# Side-chain swaps in an antibody Fv against a Staphylococcus recombinase family protein

Target, a Staphylococcus recombinase family protein: MKYGYIRPVTINDDLNEQKKKIETHTNEIVEEIHANNKKRNILDVLLNEKLVPGDMLYVTDLCILADSTKHLVDILDYLSQEDISCLL

Starting Fv, with heavy (HC) and light (LC) chains each numbered sequentially: VH: EVQLVESGGGLVQPKGSLKLSCAASGFTFSEDVMNWVRQAPGKGLEWVARIYTKVFQYATYYADSVKDRFTISRDDSQSMLYLQMNNLKTEDTAMYYCVRDESDEDENPFRYALNYWGQGTLVTVSA VL: DIQMTQSTSSLSASLGDRVTISCRASQDVSNRLNWYQQKPDGTVKVLIYYASNLHSGVPSRFSGSGSGTDYSLTISNLEQEDIATYFCQQYKKLPWTFGGGTKLEIK

Folding the sequences together gives this model.
């Protein structure tokens, strides 16, 4: 299964552009509700329940997955351990 | 200050119906996945049902023991979770807990647990 | 469905003891396993998430270990407040399932 994950980084600019880029790969796009909220409930459901080995996760930039380098590395290590491809 | 308050339990006869409610406060209810978990007297915990948020189209899942008899639903505008229980059996006698999934306040996706539990409402199914 | 087995249903130990509670899954759960504590008053809280991580505010005398199908909760330096029933729970695959519980008593 191919999933897209989009998150507003600023109020106005990347969401439509993120969606357009990811729509070339999949229609299964989920959107995080809050740009500046540390709460990533939508990503959490995706990582813990929806993604299975062999699945693909599309983001337009790795910073969409996390605001800190530590958490980004933790997420990428998890995806690698679970045989899930993260693609740009 | 997360609060989950269950109500609607009571004594009911086999094949009867009952609707449980859970009033949520202290968090943004519409953003969180919700569950019912039950515990028969002197027994262990059994997950019963789960309802997702609007982003996941309010998808629902049930334990096999209650499938087609129980319906989980939510009203995000009133911050209410419901469990409609039909065709009740004596085996459904239990304390029923309203349970909220972990909220990731610090970008830790691996902290993924049934973390916030109400006090429960007792359902007794007896002839 | 994934069956979770806690082979010890009750356990009696002394204050200061170290105890280990086992949990076995019927198939690989890939560390998607939590440990819960239910106090005698019925309140439930998370002790361990993702097999081995200590949940916020949980004393460091609790630890989790294991992988694949075999998992353990260890409580070192047992205290009176540790009187409770302990449950493992998998979230690899719906339906979520709990072990049958291990009731810990202090003699």
């Amino acid at each position: 299964m191919k999933y897209g994950y989009i998150r507003p980084v600023t109020i106005n600019d990347d969401l439509n552009e993120q969606k357009k880029k990811i729509e070339t790969h999949t229609n299964e796009i989920v959107e995080e509700i809050h740009a500046n909220n540390k709460k990533r409930n939508i990503l959490d459901v995706l990582l813990n329940e929806k993604l299975v080995p062999g699945d693909m996760l599309y983001v337009t930039d790795l910073c969409i997955l996390a605001d800190s380098t530590k958490h980004l590395v933790d997420i990428l290590d998890y995806l690698s351990q679970e045989d899930i491809s993260c693609l740009l | 200050e997360v609060q989950l308050v269950e109500s609607g339990g009571g004594l009911v006869q086999p094949k009867g119906s009952l609707k449980l409610s859970c009033a949520a406060s202290g968090f943004t209810f519409s953003e969180d996945v919700m569950n019912w978990v039950r515990q028969a007297p002197g027994k262990g915990l059994e997950w019963v049902a789960r309802i997702y948020t609007k982003v996941f189209q309010y998808a629902t899942y049930y334990a096999d023991s209650v499938k087609d008899r129980f319906t989980i639903s939510r009203d995000d505008s009133q911050s209410m979770l419901y469990l409609q229980m039909n065709n009740l059996k004596t085996e459904d006698t239990a304390m029923y807990y309203c349970v909220r999934d972990e909220s990731d306040e610090d970008e830790n996706p691996f902290r993924y647990a049934l973390n916030y539990w109400g006090q429960g409402t007792l359902v007794t199914v007896s002839a | 469905d994934i069956q979770m087995t806690q082979s010890t249903s009750s356990l009696s130990a002394s204050l200061g003891d170290r105890v280990t509670i086992s949990c076995r899954a019927s198939q690989d759960v890939s560390n998607r396993l939590n440990w819960y504590q239910q106090k005698p008053d019925g309140t439930v809280k998370v002790l361990i998430y993702y097999a081995s991580n200590l949940h916020s505010g949980v004393p460091s005398r609790f630890s989790g270990s294991g992988s694949g199908t075999d998992y353990s909760l260890t409580i070192s330096n047992l205290e009176q407040e540790d009187i409770a029933t302990y449950f493992c729970q998998q979230y690899k695959k719906l339906p979520w399932t709990f072990g049958g519980g291990t009731k810990l008593e202090i003699k």

All structures and binding effects here were predicted by computer, not measured.

## HC D101E and HC D104W

HC D101 sat near the target's like-charged E49, and HC D104 lay against the target's D44. Predicted binding was much weaker than for the starting design. The variant had no reliable pose, so contacts could not explain why.

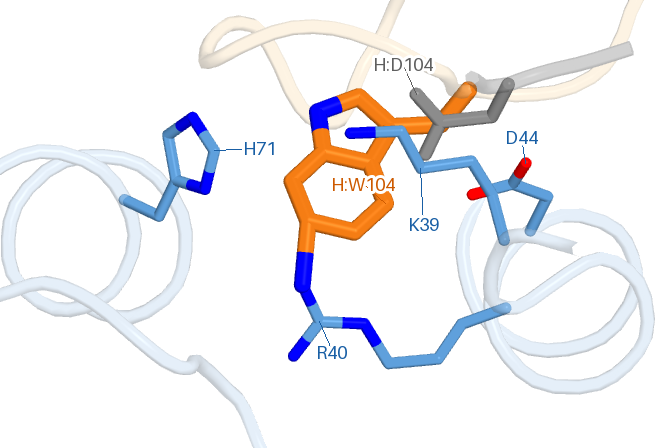
HC D104W near target R40 and D44, with the old side chain gray, the new one orange and the target blue. Each close-up shows one of several predicted models, with close polar atoms joined by dashes; a bond that most other predictions lack is treated as absent in the text.

## HC V33F, HC D101G and HC S103F

HC V33 grazed target V45, HC D101 neighbored E49, and HC S103 brushed K39 and N41. By the model, this variant was far less likely to bind. It could not be placed with confidence, leaving the cause open.

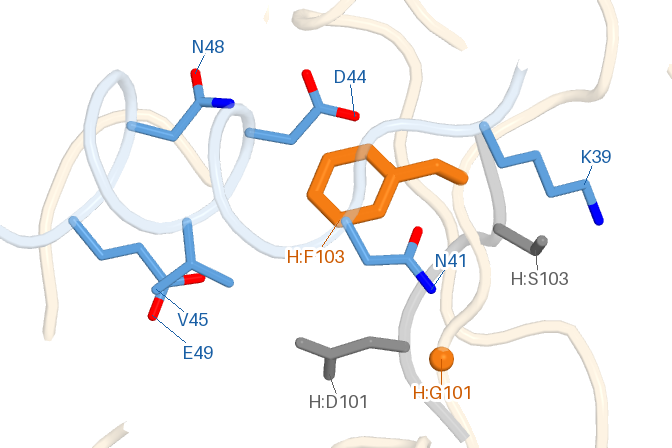
HC S103F and HC D101G near target K39, N41 and E49.

## HC T53M, HC P109I and LC L94K

HC T53 and LC L94 just reached target I42 and E49, respectively. HC P109 rested on L47 and I75, its backbone hydrogen-bonded to N48. The swaps were predicted to strengthen binding, and this became the current lead.

HC M53 met N41, HC I109 added D74 and Y78, and LC K94 formed a salt bridge with E49. Broader helix coverage and charge pairing may both have helped.

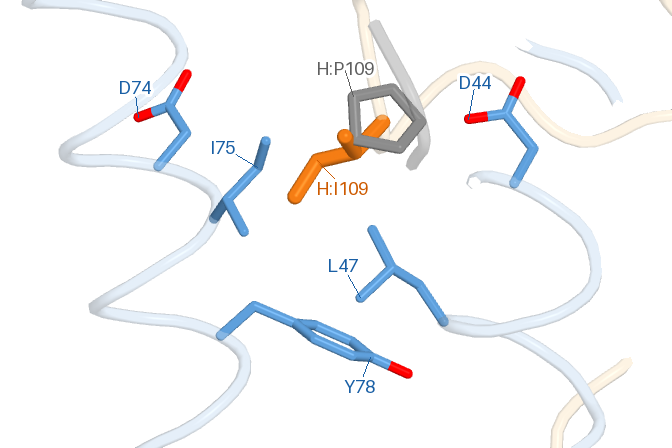
HC P109I beside target L47, D74, I75 and Y78.

## HC D104W and HC D106Y

HC D104 lay against target D44, and the HC D106 backbone bonded to H71. Predicted binding was weaker than for the current lead. The tryptophan covered R40, L43, D44 and H71, and the tyrosine met K38, but HC E107 lost its R40 salt bridge. The added bulk may have displaced it.

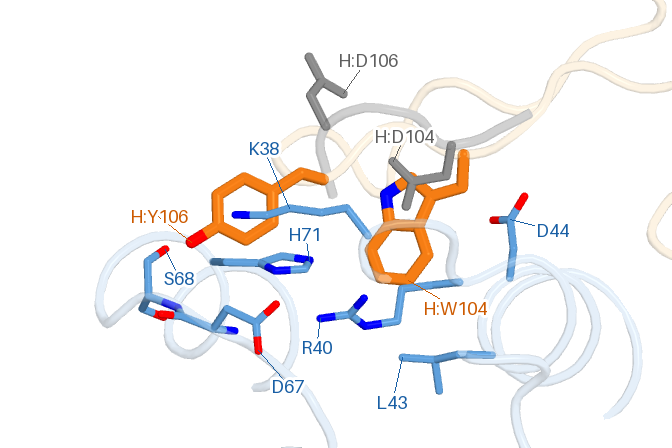
HC D104W and HC D106Y among target K38, R40, D44 and H71.

## HC D106E and HC Y112V

HC D106 had its backbone bond to target H71, while HC Y112 lay across D44, N48 and E49, hydrogen-bonding to E49. The pair was predicted to weaken binding. The glutamate only skimmed K38, and HC E107 again lost R40. Valine made no lasting contact, probably being too short.

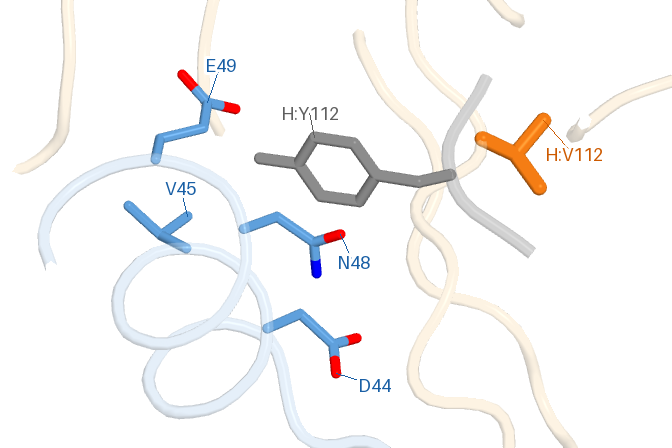
HC Y112V opposite target D44, N48 and E49.

## HC F56M and LC W96H

HC F56 nestled against target I42, V45 and K50, and LC W96 against E49. Modelled binding came out much weaker. No trustworthy pose emerged, so blaming lost aromatic surface is only a guess.

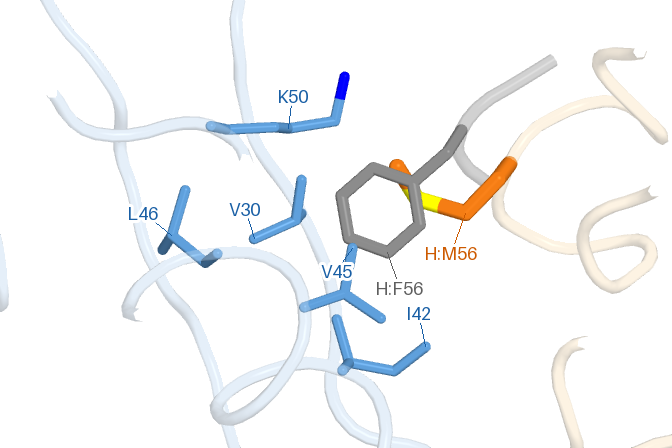
HC F56M near target I42, V45 and K50.

## HC Y52W and HC M53V

HC Y52 touched target V45 and hydrogen-bonded to E49, while HC M53 leaned on N41. Predicted binding was stronger, making this the current lead.

HC W52 kept the tyrosine's contacts and added K50, whereas HC V53 merely grazed I42. Elsewhere, HC D104 gained a backbone bond with R40. An indole offers more surface while still donating a hydrogen bond, which plausibly outweighed the methionine's lost contact.

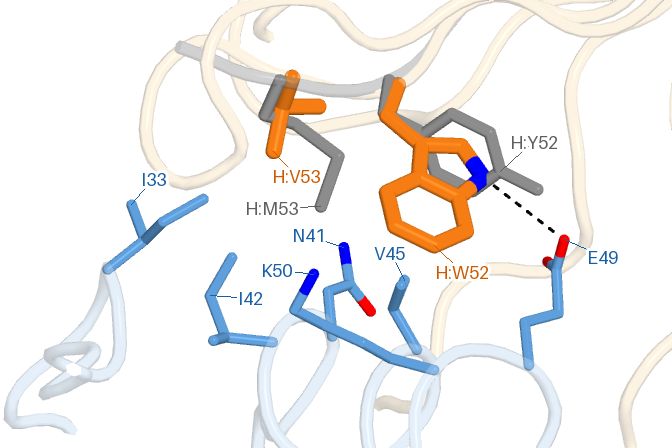
HC Y52W and HC M53V beside target I42, V45, E49 and K50.

## HC D106Q and LC Y91F

HC D106 now only brushed target K38 and H71, as LC Y91 did N48. The model made this variant far less likely to bind. Glutamine settled against K38 and phenylalanine still skimmed N48, but HC D104 lost its backbone bonds to R40 and N41, suggesting a disturbed CDR-H3 loop.

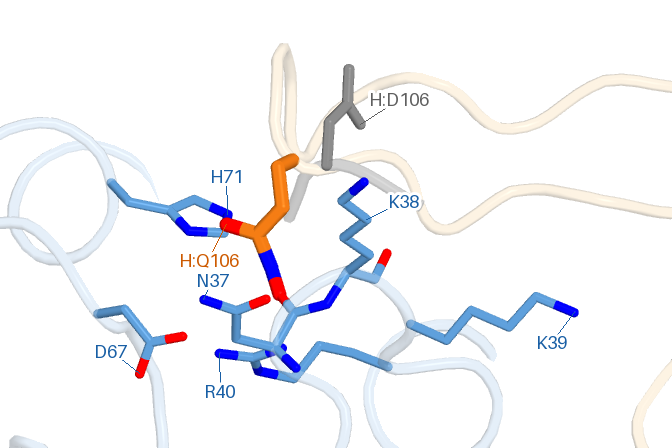
HC D106Q near target K38 and H71.

## HC E105Y and LC Y50S

HC E105 formed a salt bridge with target K39, and LC Y50 lightly touched Y78 and Q81. These swaps were predicted to weaken binding greatly. The new tyrosine engaged K38 and H71, while serine made no stable contact. Losing the K39 pairing, along with the HC D104 backbone bonds, probably cost more than was gained.

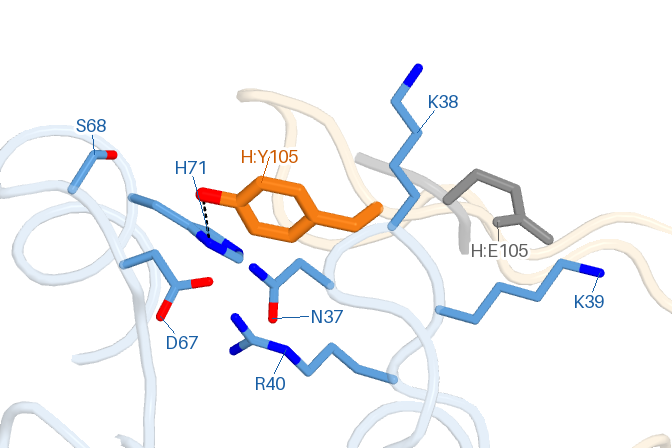
HC E105Y among target K38, K39 and H71.

## HC E31Q and HC E105Y

Both glutamates paired with target K39, and HC E31 also contacted I33, H34 and N41. Predicted binding was far weaker. Glutamine kept everything except the salt bridge, the tyrosine moved onto R40 and L43, and HC D104 lost its backbone bonds. K39 seemed to need acidic partners.

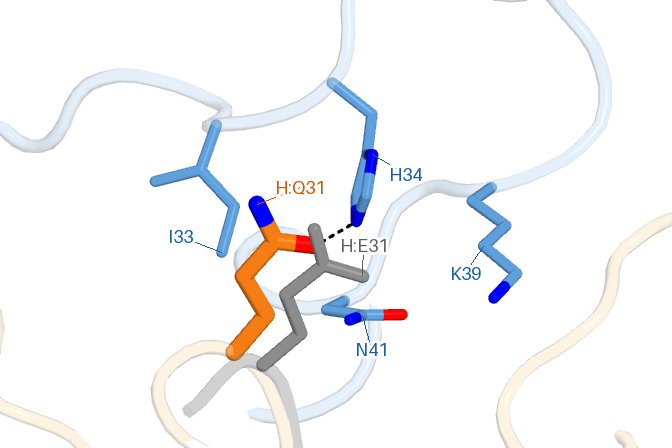
HC E31Q beside target I33, H34, K39 and N41.

## HC F56S, HC Y112F and LC Y91R

HC F56 covered target V30, I42, V45 and K50, HC Y112 hydrogen-bonded to E49, and LC Y91 grazed N48. Binding was much less likely, by the model.

The pose shifted. Serine scarcely reached the target, phenylalanine kept D44 and N48 but lost E49, and arginine found no consistent partner. Uncovering the hydrophobic patch and removing the hydroxyl that bonded to E49 could both have contributed.

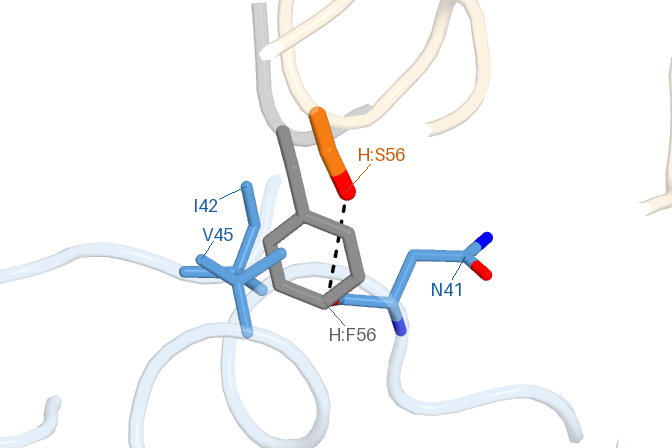
HC F56S near target N41, I42 and V45, with the old binder overlaid on the new pose.

## HC E107D and HC Y112W

HC E107 formed a salt bridge with target R40 and hydrogen bonds with H71 and the K38 and D67 backbones. HC Y112 spanned D44, N48 and E49. Computed binding was much weaker. Tryptophan preserved the E49 hydrogen bond, but aspartate only rested against H71, probably lacking the reach to maintain the network.

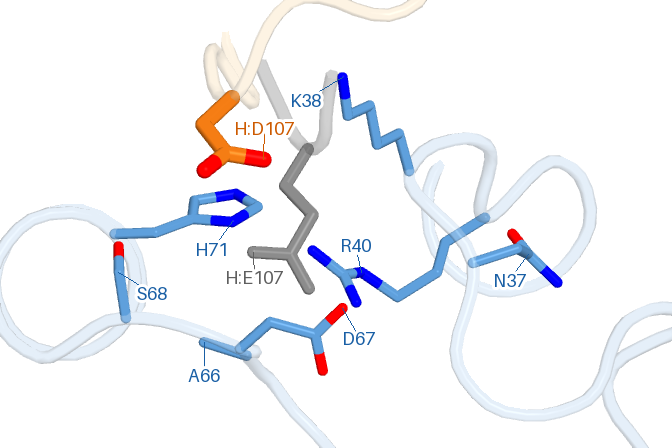
HC E107D among target R40, D67 and H71.

## HC E31D and HC V53M

HC E31 contacted target I33, H34, K39 and N41, while HC V53 just reached I42. The pair was predicted to strengthen binding and was carried forward as the current lead.

HC D31 gave up H34 but kept the K39 salt bridge, and HC M53 spread over N41, I42 and V45. Methionine may have filled this patch better, though its effect was never isolated, and an earlier gain had accompanied its removal.

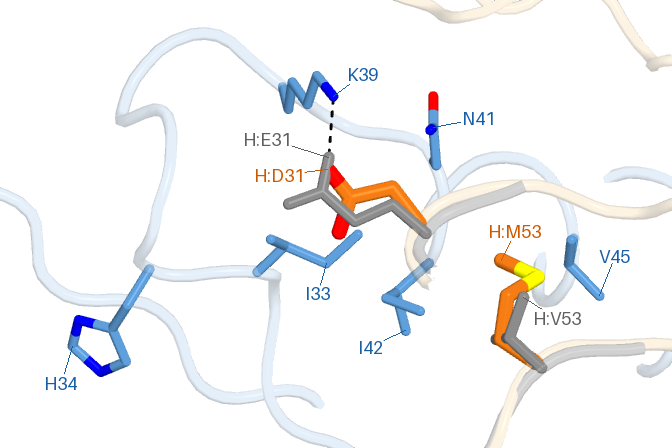
HC E31D and HC V53M beside target K39, N41, I42 and V45.

## HC D104R and HC F110N

HC D104 lay against target D44 and made backbone bonds to R40 and N41. HC F110 rested on D74 and Y78. Predicted binding became much weaker, with no dependable pose to show why. Offering D44 an opposite charge was not enough, at least with the aromatic ring also gone.

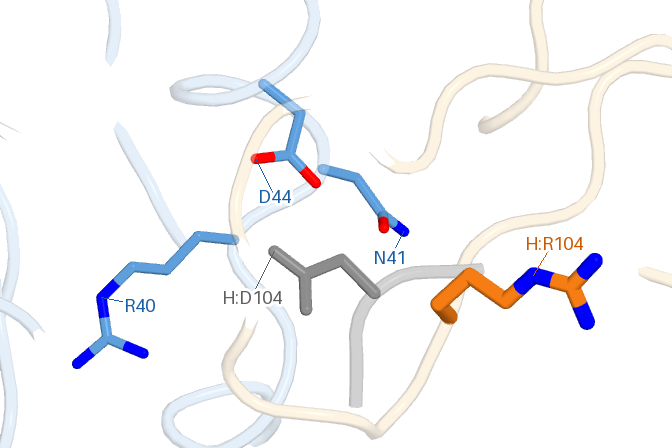
HC D104R near target R40, N41 and D44.

## HC D32E, HC E107D and HC F110W

HC D32 hydrogen-bonded to target N41, HC E107 linked R40, D67 and H71, and HC F110 touched D74 and Y78. The model rated this variant far less likely to bind.

HC E32 gained a K39 salt bridge as HC D31 lost its own, and HC W110 kept only Y78. HC D107 held H71 but missed R40 and D67, again suggesting that aspartate was too short.

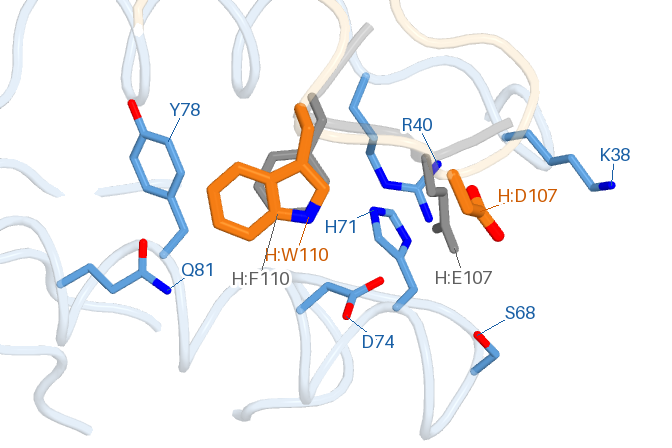
HC E107D and HC F110W among target R40, H71, D74 and Y78.

## HC D106E and HC E107R

HC D106 skimmed target K38 and H71, and HC E107 paired with R40. The swaps were predicted to weaken binding. HC E106 made a backbone bond to H71, while the arginine formed a salt bridge with D44 but sat close to R40. Repulsion in place of attraction there was a plausible cost.

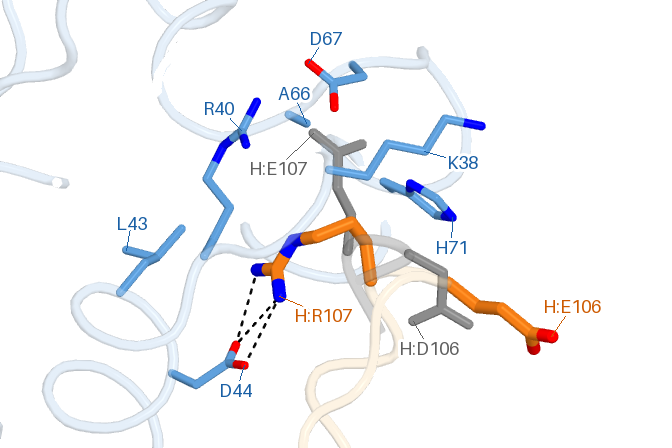
HC E107R and HC D106E near target R40, D44 and H71.

## HC R50Y and HC S103T

HC R50 formed a salt bridge with target E49, and HC S103 hydrogen-bonded to N41. Predicted binding was far weaker. Tyrosine could not replace the positive charge, but without a credible pose the cause stayed uncertain.

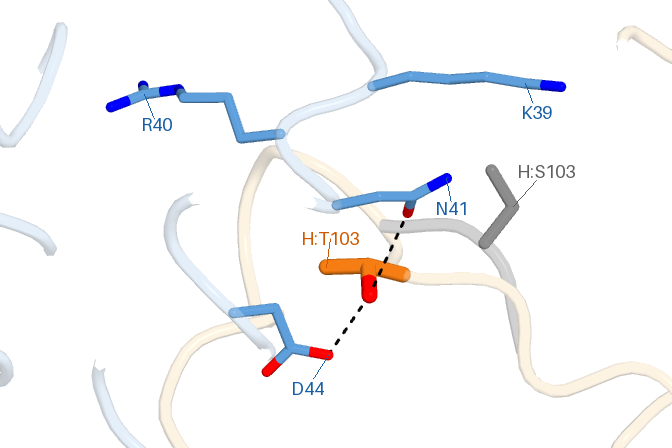
HC S103T beside target K39 and N41.

## The resulting design and what this target wants

The best design carried HC E31D, HC Y52W, HC T53M, HC P109I and LC L94K. Its interface was confidently modelled, and its predicted binding was much stronger than at the start.

Final sequence: VH: EVQLVESGGGLVQPKGSLKLSCAASGFTFSDDVMNWVRQAPGKGLEWVARIWMKVFQYATYYADSVKDRFTISRDDSQSMLYLQMNNLKTEDTAMYYCVRDESDEDENIFRYALNYWGQGTLVTVSA VL: DIQMTQSTSSLSASLGDRVTISCRASQDVSNRLNWYQQKPDGTVKVLIYYASNLHSGVPSRFSGSGSGTDYSLTISNLEQEDIATYFCQQYKKKPWTFGGGTKLEIK

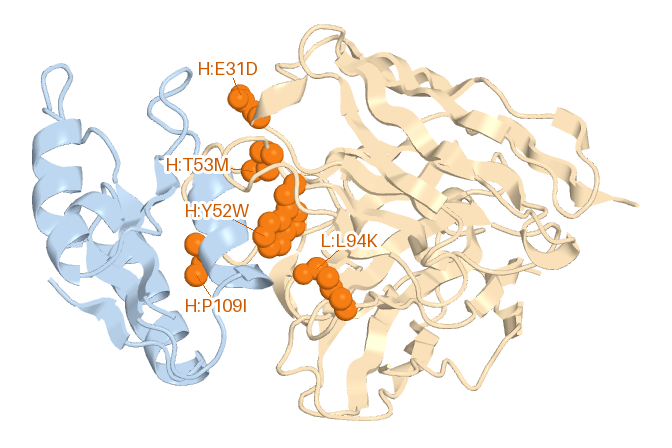
The final complex, with the target pale blue, the binder pale orange and side chains changed from the start as orange spheres.

The predictions favored acids facing the target's basic stretch: HC D31 and HC E105 for K39, and a full-length glutamate at HC 107 for R40. Around target E49, they favored positive charges at HC 50 and LC 94, with aromatic hydrogen-bond donors at HC 52 and HC 112. Sizable hydrophobic side chains suited the helices, with HC M53 and HC F56 over I42 and V45, and HC I109 and HC F110 around I75 and Y78.

The predictions argued against shrinking the interface aromatics, removing those charge pairs or reworking HC 103 to 107, where swaps often cost the HC D104 backbone bonds. Even variants that removed the apparent repulsions at HC D101 and HC D104 had weaker predicted binding. Since every variant combined swaps, these preferences for single positions remain inferences.